The site on this target, an AcrR family transcriptional regulator from an unclassified Enterococcus, poses a problem of mixed chemistry. Its largely helical surface sets aromatic rings among histidines, glutamines and charged side chains, so a binder has to cover nonpolar surface while leaving the neighbouring polar groups with partners. Our binder is a 116-residue nanobody. All structures and outcomes here are computed predictions, untested by experiment.

Target sequence: MVRTKKIYREHLLHGAYQLVVNDGFKHFHARNVAKQIQCSTQPIYREFENLKEFKDSLCVFIIQKVENFFKKHPIDDLDALSHTIAAYSKKYPKEFQRFFIEDNQCSEYLENYIRNHFEKVMKDSDYADMPQEKKDSTFKLFWYYTIGRLTLQTNQDMPQENCEHLLVSSK

Starting nanobody: QVQLVESGGGLVRTGGSLRLSCAASGSIVDIFRAKWYRQAPGLQREWIATIRFFGENDYASSVEGRFTGSRENEETVYLYLNNLEPEDTAVYYCEVLLWGDSPTYWGQGTQVTVSS

Backbone model:
């Protein structure tokens, strides 16, 4: 008699991941996840109060995967951070599209995760004393530039060192 | 095409230790969950451990406290076998579920022999 909430939660989240990666968030419903893993919808509603909580849990689930990838890459400046995001998007193109680009909620979780890396890089740089307000606007430019460049595959010729230009005007 | 290779088996004396490795290779490999099994001569294959991406690992009562699993990276998991006894003599197998995949993959097994 072996049954735990951890086992069912993990299985449900993996099924939701498969569904979203293959078919997108427009198909993210309890019935479709249940079909993906060949079960009824009852385990889903037993484990998650509602679809929003299920989606929140999926976004957190993905951040853990992204962190494991990022741990393998030294990130000591903005170009390295941009290169790491690009490397992730190249290795996991469907995950990048679904979670970084297509869904506002998961994208917000991932943006906050990347901001933590940005703040660490800035703290250890010549720009450590930049006012926080300016760091925040610089991060938004970095984020939109990186996401925009990676979303537009045919125009990804630009060198990664262009990220340092975001900082030059403050010196 | 995904391939699994178990390694780290060998001959060891009672009370000894070994580290088994389960390594996946292929164009896109990212282990979501790994299970370890063993099969002693003349016996059925026995589940002994489940190694998870997140959450706690699970162990069969026969090995709990002596065996510890861990994840090395996206492609490799380990099983540390401590305080080995002759009854632990078996071929050890790894079954892997990859992120976003439905079928599981099996390796060829690695022999562990524990002598008195």

Numbering is sequential along each chain, not by an antibody scheme, and every change is in the binder. At the start, the binder's Phe32, Phe54 and Trp99, one from each CDR loop, gather around target Phe61. Its Asp30 and Arg52 form salt bridges with target Lys65 and Glu10, respectively.

## Round 1: Position 56

Glu56→Gln removes a charge from a CDR2 residue that only grazes target Lys6. The resulting complex is likely much looser than the starting one. The variant cannot be placed reliably on the target, and so slight an original contact does not explain why.

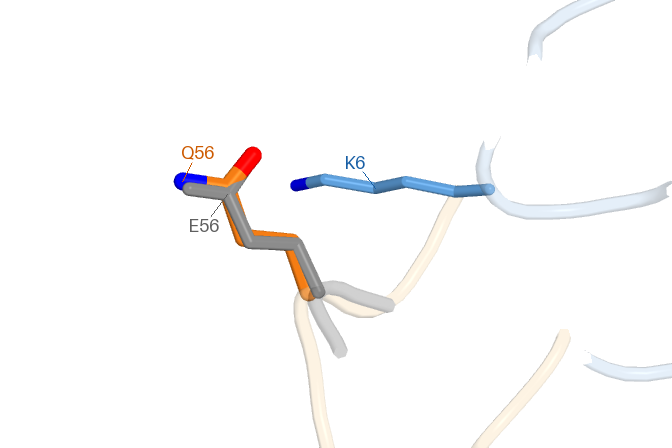
Glu56→Gln overlaid on the earlier pose near target Lys6, with the old side chain gray, the new one orange and the target blue. Dashes in these pictures mark polar contacts in a single prediction; the description keeps to bonds found in a majority of the models.

## Round 2: Positions 32 and 100

Phe32→Ile replaces a CDR1 ring lying against target Glu10, His14 and Phe61. Gly100→Asn adds a side chain where the CDR3 backbone hydrogen-bonds to target His14 and Gln18. For binding, the pair is predicted to be highly detrimental. No dependable binding mode emerges; lost ring packing, a crowded backbone or both could be responsible.

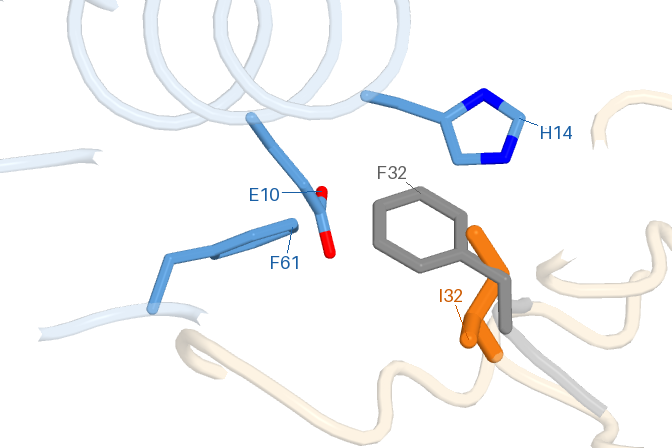
Phe32→Ile overlaid on the earlier pose, with target Glu10, His14 and Phe61.

## Round 3: Positions 30 and 100

Asp30→Gly removes the CDR1 carboxylate that pairs with target Lys65 and hydrogen-bonds to Tyr92, while Gly100→Phe puts a ring beside target His14 and Gln18. This binder is expected to stick far worse than the starting design. Its position is uncertain, and the missing charge cannot be separated from the added bulk.

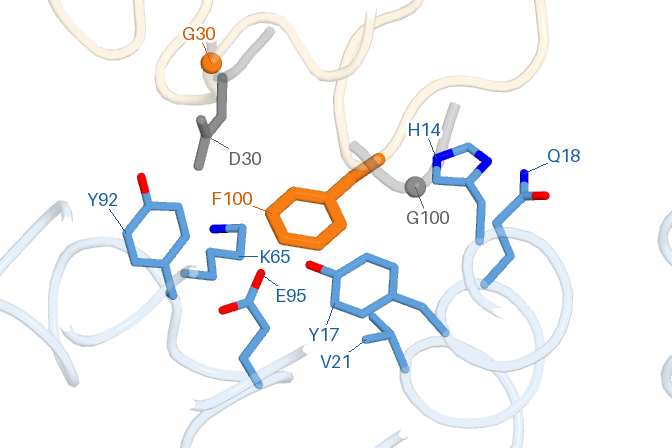
Gly100→Phe and Asp30→Gly overlaid on the earlier pose, with target His14, Gln18, Lys65 and Tyr92.

## Round 4: Position 28

Ile28→Ser puts a small hydroxyl side chain at a CDR1 position with no persistent target contact. With it, the binder is predicted to bind more tightly, and this becomes the best design so far. Ser28 just brushes target Lys91, too little to explain the gain, though shedding an idle hydrophobic group may suit the loop.

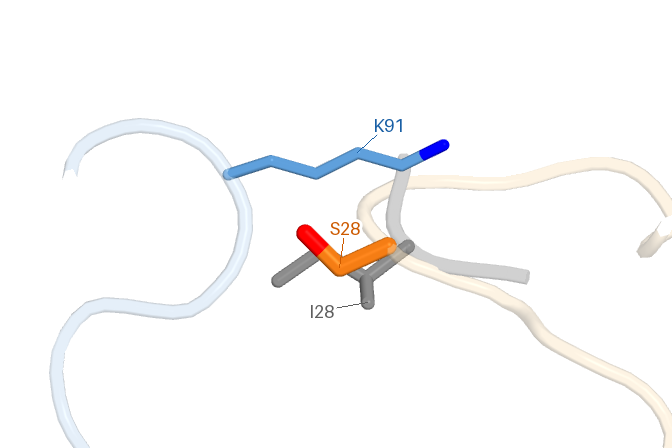
Ile28→Ser beside target Lys91.

## Round 5: Position 100

Gly100→Glu alters only the residue whose backbone bonds to target His14 and Gln18. There is reason to expect much weaker binding than with the Ser28 design. The model finds no convincing arrangement. As with asparagine and phenylalanine, the loop may lack room for a side chain, or need backbone angles that favor glycine.

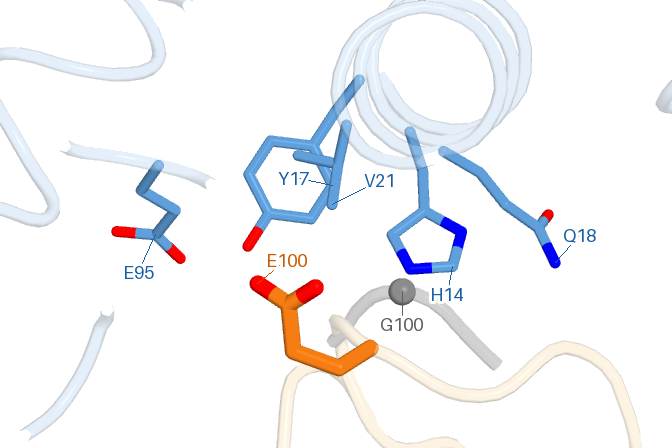
Gly100→Glu overlaid on the earlier pose, with target His14, Tyr17, Gln18 and Glu95.

## Round 6: Positions 52 and 54

In CDR2, Arg52→Gly removes the partner of target Glu10, and Phe54→Gln replaces a ring resting on target Phe61 and Gln64. The complex is likely about as tight as before, and neither change is kept. Gly52 scarcely reaches target Ile7 and Glu10, while Gln54 retains target Gln64. Binder Phe53 leaves target Asn68, gaining contact with Phe61 and a backbone hydrogen bond to Glu10, which may compensate.

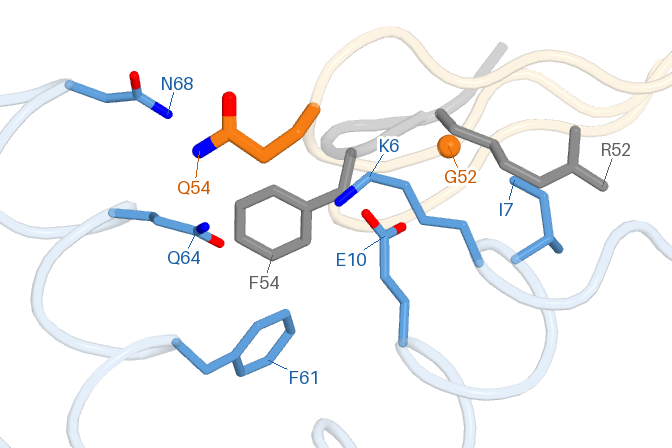
Phe54→Gln and Arg52→Gly with target Ile7, Glu10, Phe61 and Gln64.

## Round 7: Positions 54, 99 and 101

Phe54→Leu changes the same CDR2 ring, and Trp99→Phe shrinks the CDR3 ring against target Tyr17, Phe61 and Lys65. Asp101→Glu lengthens an acid that skims target His14 and Gln18. Together they are predicted to benefit binding, and all three carry forward.

Leu54 lies against target Glu10 and Phe61 and makes a backbone hydrogen bond to Glu10. Phe99 and Glu101 keep their predecessors' contacts. In CDR1, Ser28 now bonds to the backbone of target Lys91, and both Ser28 and Val29 engage target Tyr92. Binder Asp30 loses its bond to that tyrosine, and Phe53 leaves target Asn68. Smaller hydrophobes may let the loops seat better, but no single change can be credited.

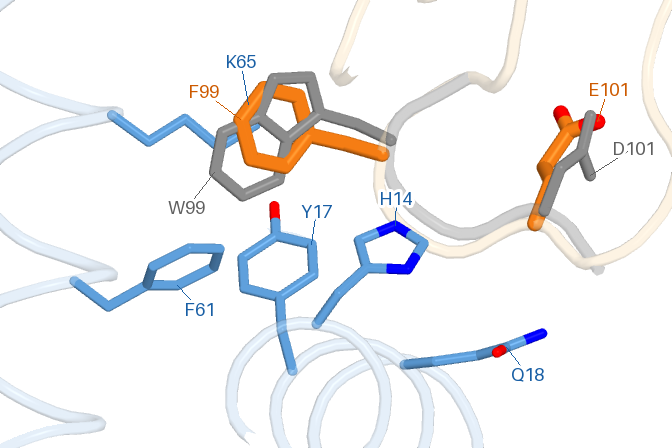
Trp99→Phe and Asp101→Glu with target His14, Tyr17, Gln18, Phe61 and Lys65.

## Round 8: Position 29

Val29→Tyr enlarges a CDR1 residue whose backbone bonds to target Tyr92. This binder is expected to stick about as well as the best design so far, so valine stays. Tyr29 finds no lasting contact and Ser28 loses its hold, but Asp30 regains its bond to target Tyr92, perhaps evening the trade.

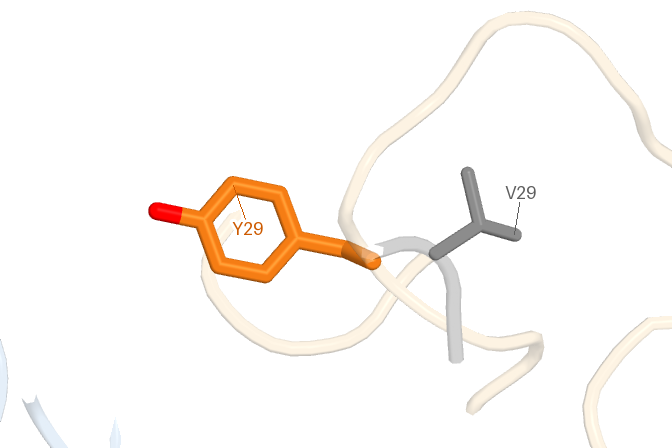
Val29→Tyr, with no target residue near enough to draw.

## Round 9: Positions 32, 100 and 102

Phe32→Ile and Gly100→Asn, both at contacts with target His14, are joined by Ser102→His, which replaces a CDR3 hydrogen-bond partner of target Gln18. With all three, the binder is predicted to bind far more loosely. No reliable complex forms in the model. The first two changes sufficed for that in round 2, so we learn little about histidine.

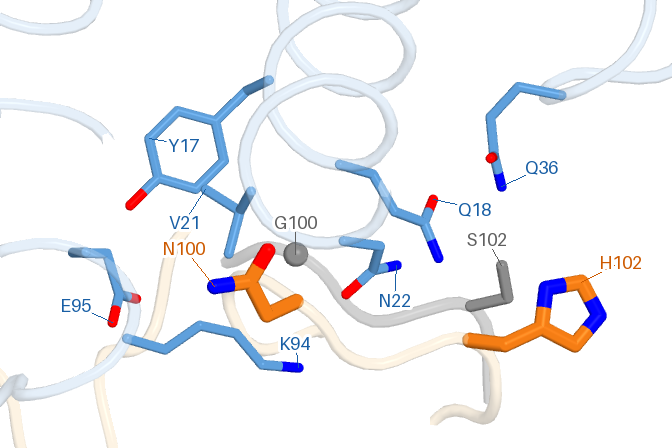
Gly100→Asn and Ser102→His overlaid on the earlier pose, with target Tyr17, Gln18 and Val21.

## Round 10: Position 52

Arg52→Gly, now alone, removes a side chain that leans on target Ile7 and pairs with Glu10. We can expect weaker binding, and arginine stays. Gly52 only grazes target Glu10. Binder Phe53 again gains a backbone bond to it, but Ser28 loses target Tyr92 and Gly100 its bond to target Gln18. Given round 6, the arginine's value seems to depend on its neighbours.

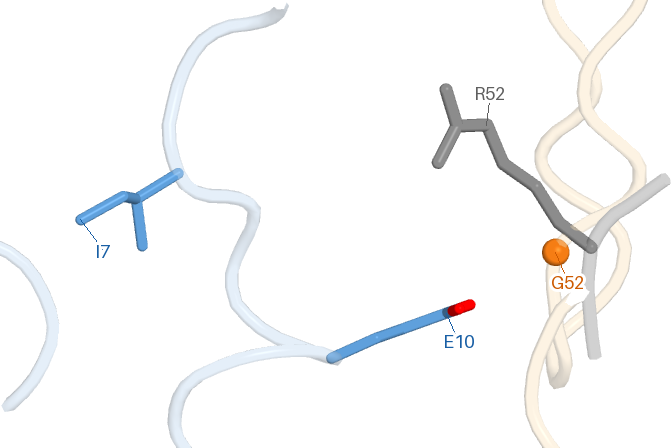
Arg52→Gly with target Ile7 and Glu10.

## Round 11: Positions 30, 53 and 99

Asp30→Arg reverses the charge facing target Lys65. Phe53→Asn and Phe99→Tyr add polarity at two positions touching target Phe61 and Lys65. The complex is likely much looser than with the best design so far. Its geometry is unresolved; charge repulsion, lost packing or a buried hydroxyl could each contribute.

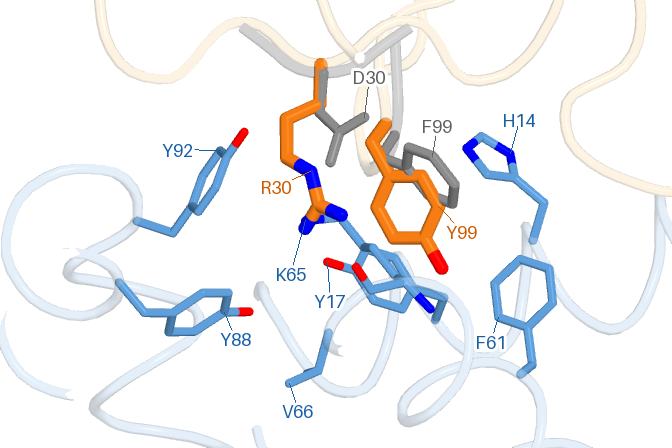
Phe99→Tyr and Asp30→Arg overlaid on the earlier pose, with target Tyr17, Phe61, Lys65 and Tyr92.

## Round 12: Positions 29, 99 and 101

Val29→Met alters the residue bonded to target Tyr92, Phe99→Asp replaces the ring against target Tyr17, Phe61 and Lys65, and Glu101→Asp restores the original, lightly contacting acid. The combination is predicted to be severely detrimental to binding. No clear placement emerges. A carboxylate among aromatic rings is the likeliest cause, though it is not isolated.

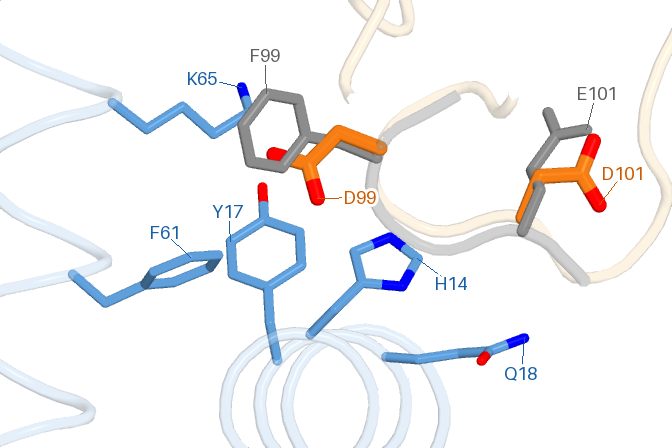
Phe99→Asp and Glu101→Asp overlaid on the earlier pose, with target His14, Tyr17, Gln18 and Phe61.

## Round 13: Position 53

Phe53→Val shortens a CDR2 side chain spanning target Phe61, Gln64 and Lys65. This binder is expected to stick worse than the best design so far. Val53 merely brushes target Asn68, and binder Leu54 loses its backbone bond to target Glu10. Valine is hydrophobic but apparently lacks the reach.

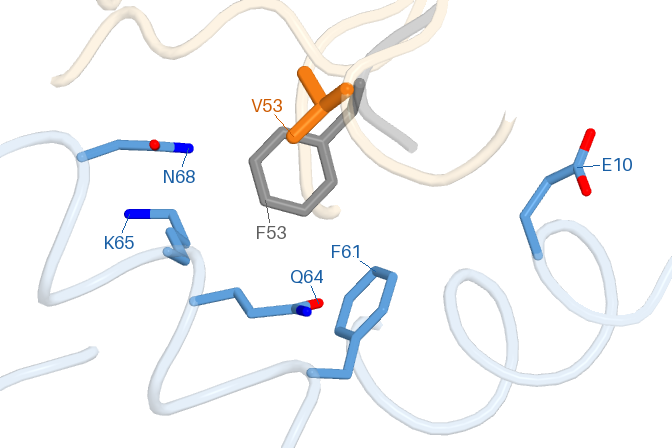
Phe53→Val with target Phe61, Gln64, Lys65 and Asn68.

## Round 14: Position 30

Asp30→Arg alone replaces the acid that rests against target Tyr92 and pairs with Lys65. Once it is made, the binder is predicted to bind far more loosely. The variant has no well-defined position. Trading a salt bridge for a bulky like charge is a plausible cause, and the glycine of round 3 also lacked that bridge.

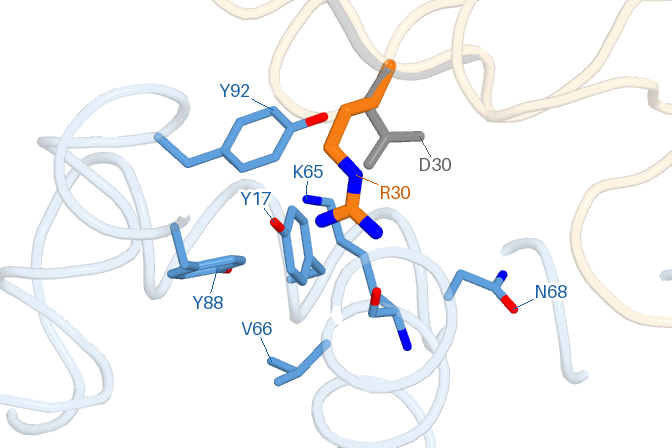
Asp30→Arg overlaid on the earlier pose, with target Lys65, Tyr88 and Tyr92.

## Round 15: Position 99

Phe99→Leu puts an aliphatic group in place of the ring against target Tyr17, Phe61 and Lys65. There is reason to expect much weaker binding. The new contacts cannot be assigned with confidence. Since tryptophan and phenylalanine both fit, this spot probably needs a broad, flat face.

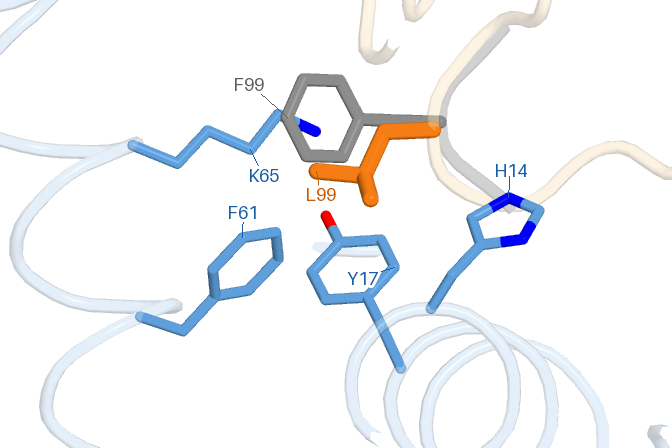
Phe99→Leu with target His14, Tyr17, Phe61 and Lys65.

## Round 16: Position 32

Phe32→Trp enlarges the ring set among target Glu10, His14 and Phe61. The complex is likely far looser than with the best design so far. No trustworthy fit is found, suggesting that the indole is too large for this space.

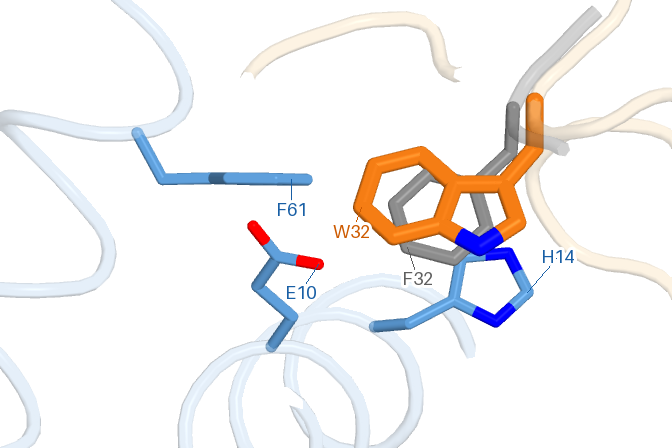
Phe32→Trp with target Glu10, His14 and Phe61.

## Round 17: Positions 32 and 52

Phe32→Thr swaps that same ring for a small polar group, and Arg52→Lys shortens the cation contacting target Ile7 and Glu10. The predicted effect on binding is strongly detrimental. The binder cannot be confidently positioned. Lost ring packing seems the larger problem, since deleting the arginine side chain altogether cost less, but the changes are not separated.

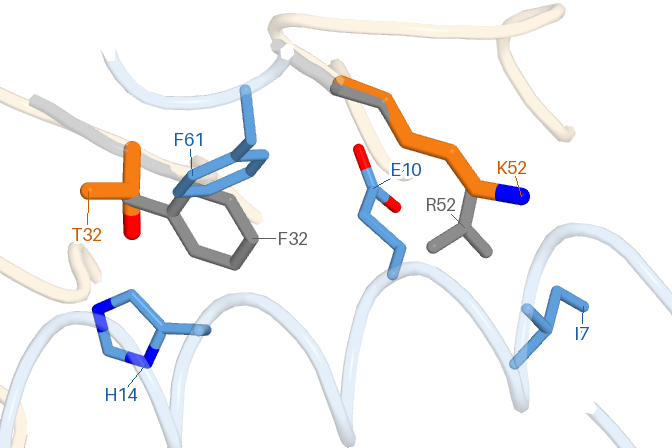
Phe32→Thr and Arg52→Lys overlaid on the earlier pose, with target Ile7, Glu10, His14 and Phe61.

## Round 18: Positions 33 and 56

Arg33→Glu in CDR1 and Glu56→Ser in CDR2 change two residues with no consistent target contact. This binder is expected to stick better than the best design so far, and both changes are kept. Glu33 hydrogen-bonds to target His11, which binder Phe32 now touches too, while Ser56 makes no lasting contact. Recruiting the histidine may explain the gain, although neither change is tested alone.

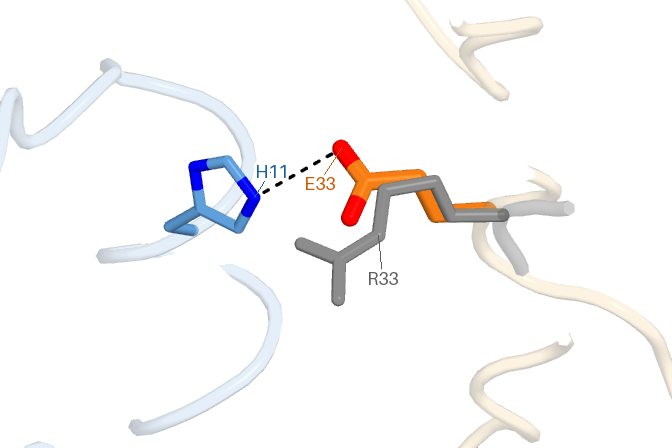
Arg33→Glu beside target His11.

## What the target asks of a binder

The best design overall comes from round 18 and carries Ile28→Ser, Arg33→Glu, Phe54→Leu, Glu56→Ser, Trp99→Phe and Asp101→Glu. It is predicted to bind far better than the start, with moderate confidence in the modelled interface.

Final nanobody: QVQLVESGGGLVRTGGSLRLSCAASGSSVDIFEAKWYRQAPGLQREWIATIRFLGSNDYASSVEGRFTGSRENEETVYLYLNNLEPEDTAVYYCEVLLFGESPTYWGQGTQVTVSS

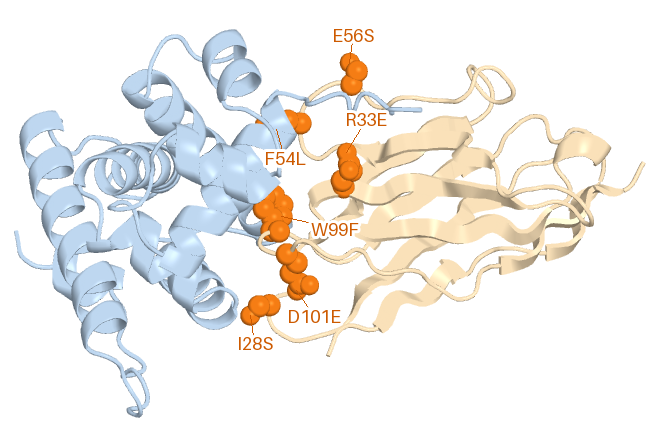
The final complex, with the target pale blue, the binder pale orange and side chains that differ from the start as orange spheres.

The predictions favor a closely fitted hydrophobic cluster around target Phe61: phenylalanines at binder positions 32, 53 and 99, with leucine fitting at 54. Around it they favor complementary charges, Asp30 for target Lys65 and Arg52 for target Glu10, and a glycine at 100 whose backbone meets target His14. At the rim, the favored design offers Ser28 to the backbone of target Lys91, Glu33 to target His11 and Ser102 to target Gln18, while framework Glu74 and Glu75 pair with target Lys91.

They argue against enlarging or removing the ring at 32, putting aliphatic residues at 53 or 99, reversing the charge at 30, or adding a side chain at 100. Even peripheral positions deserve care, as glutamine at 56 shows.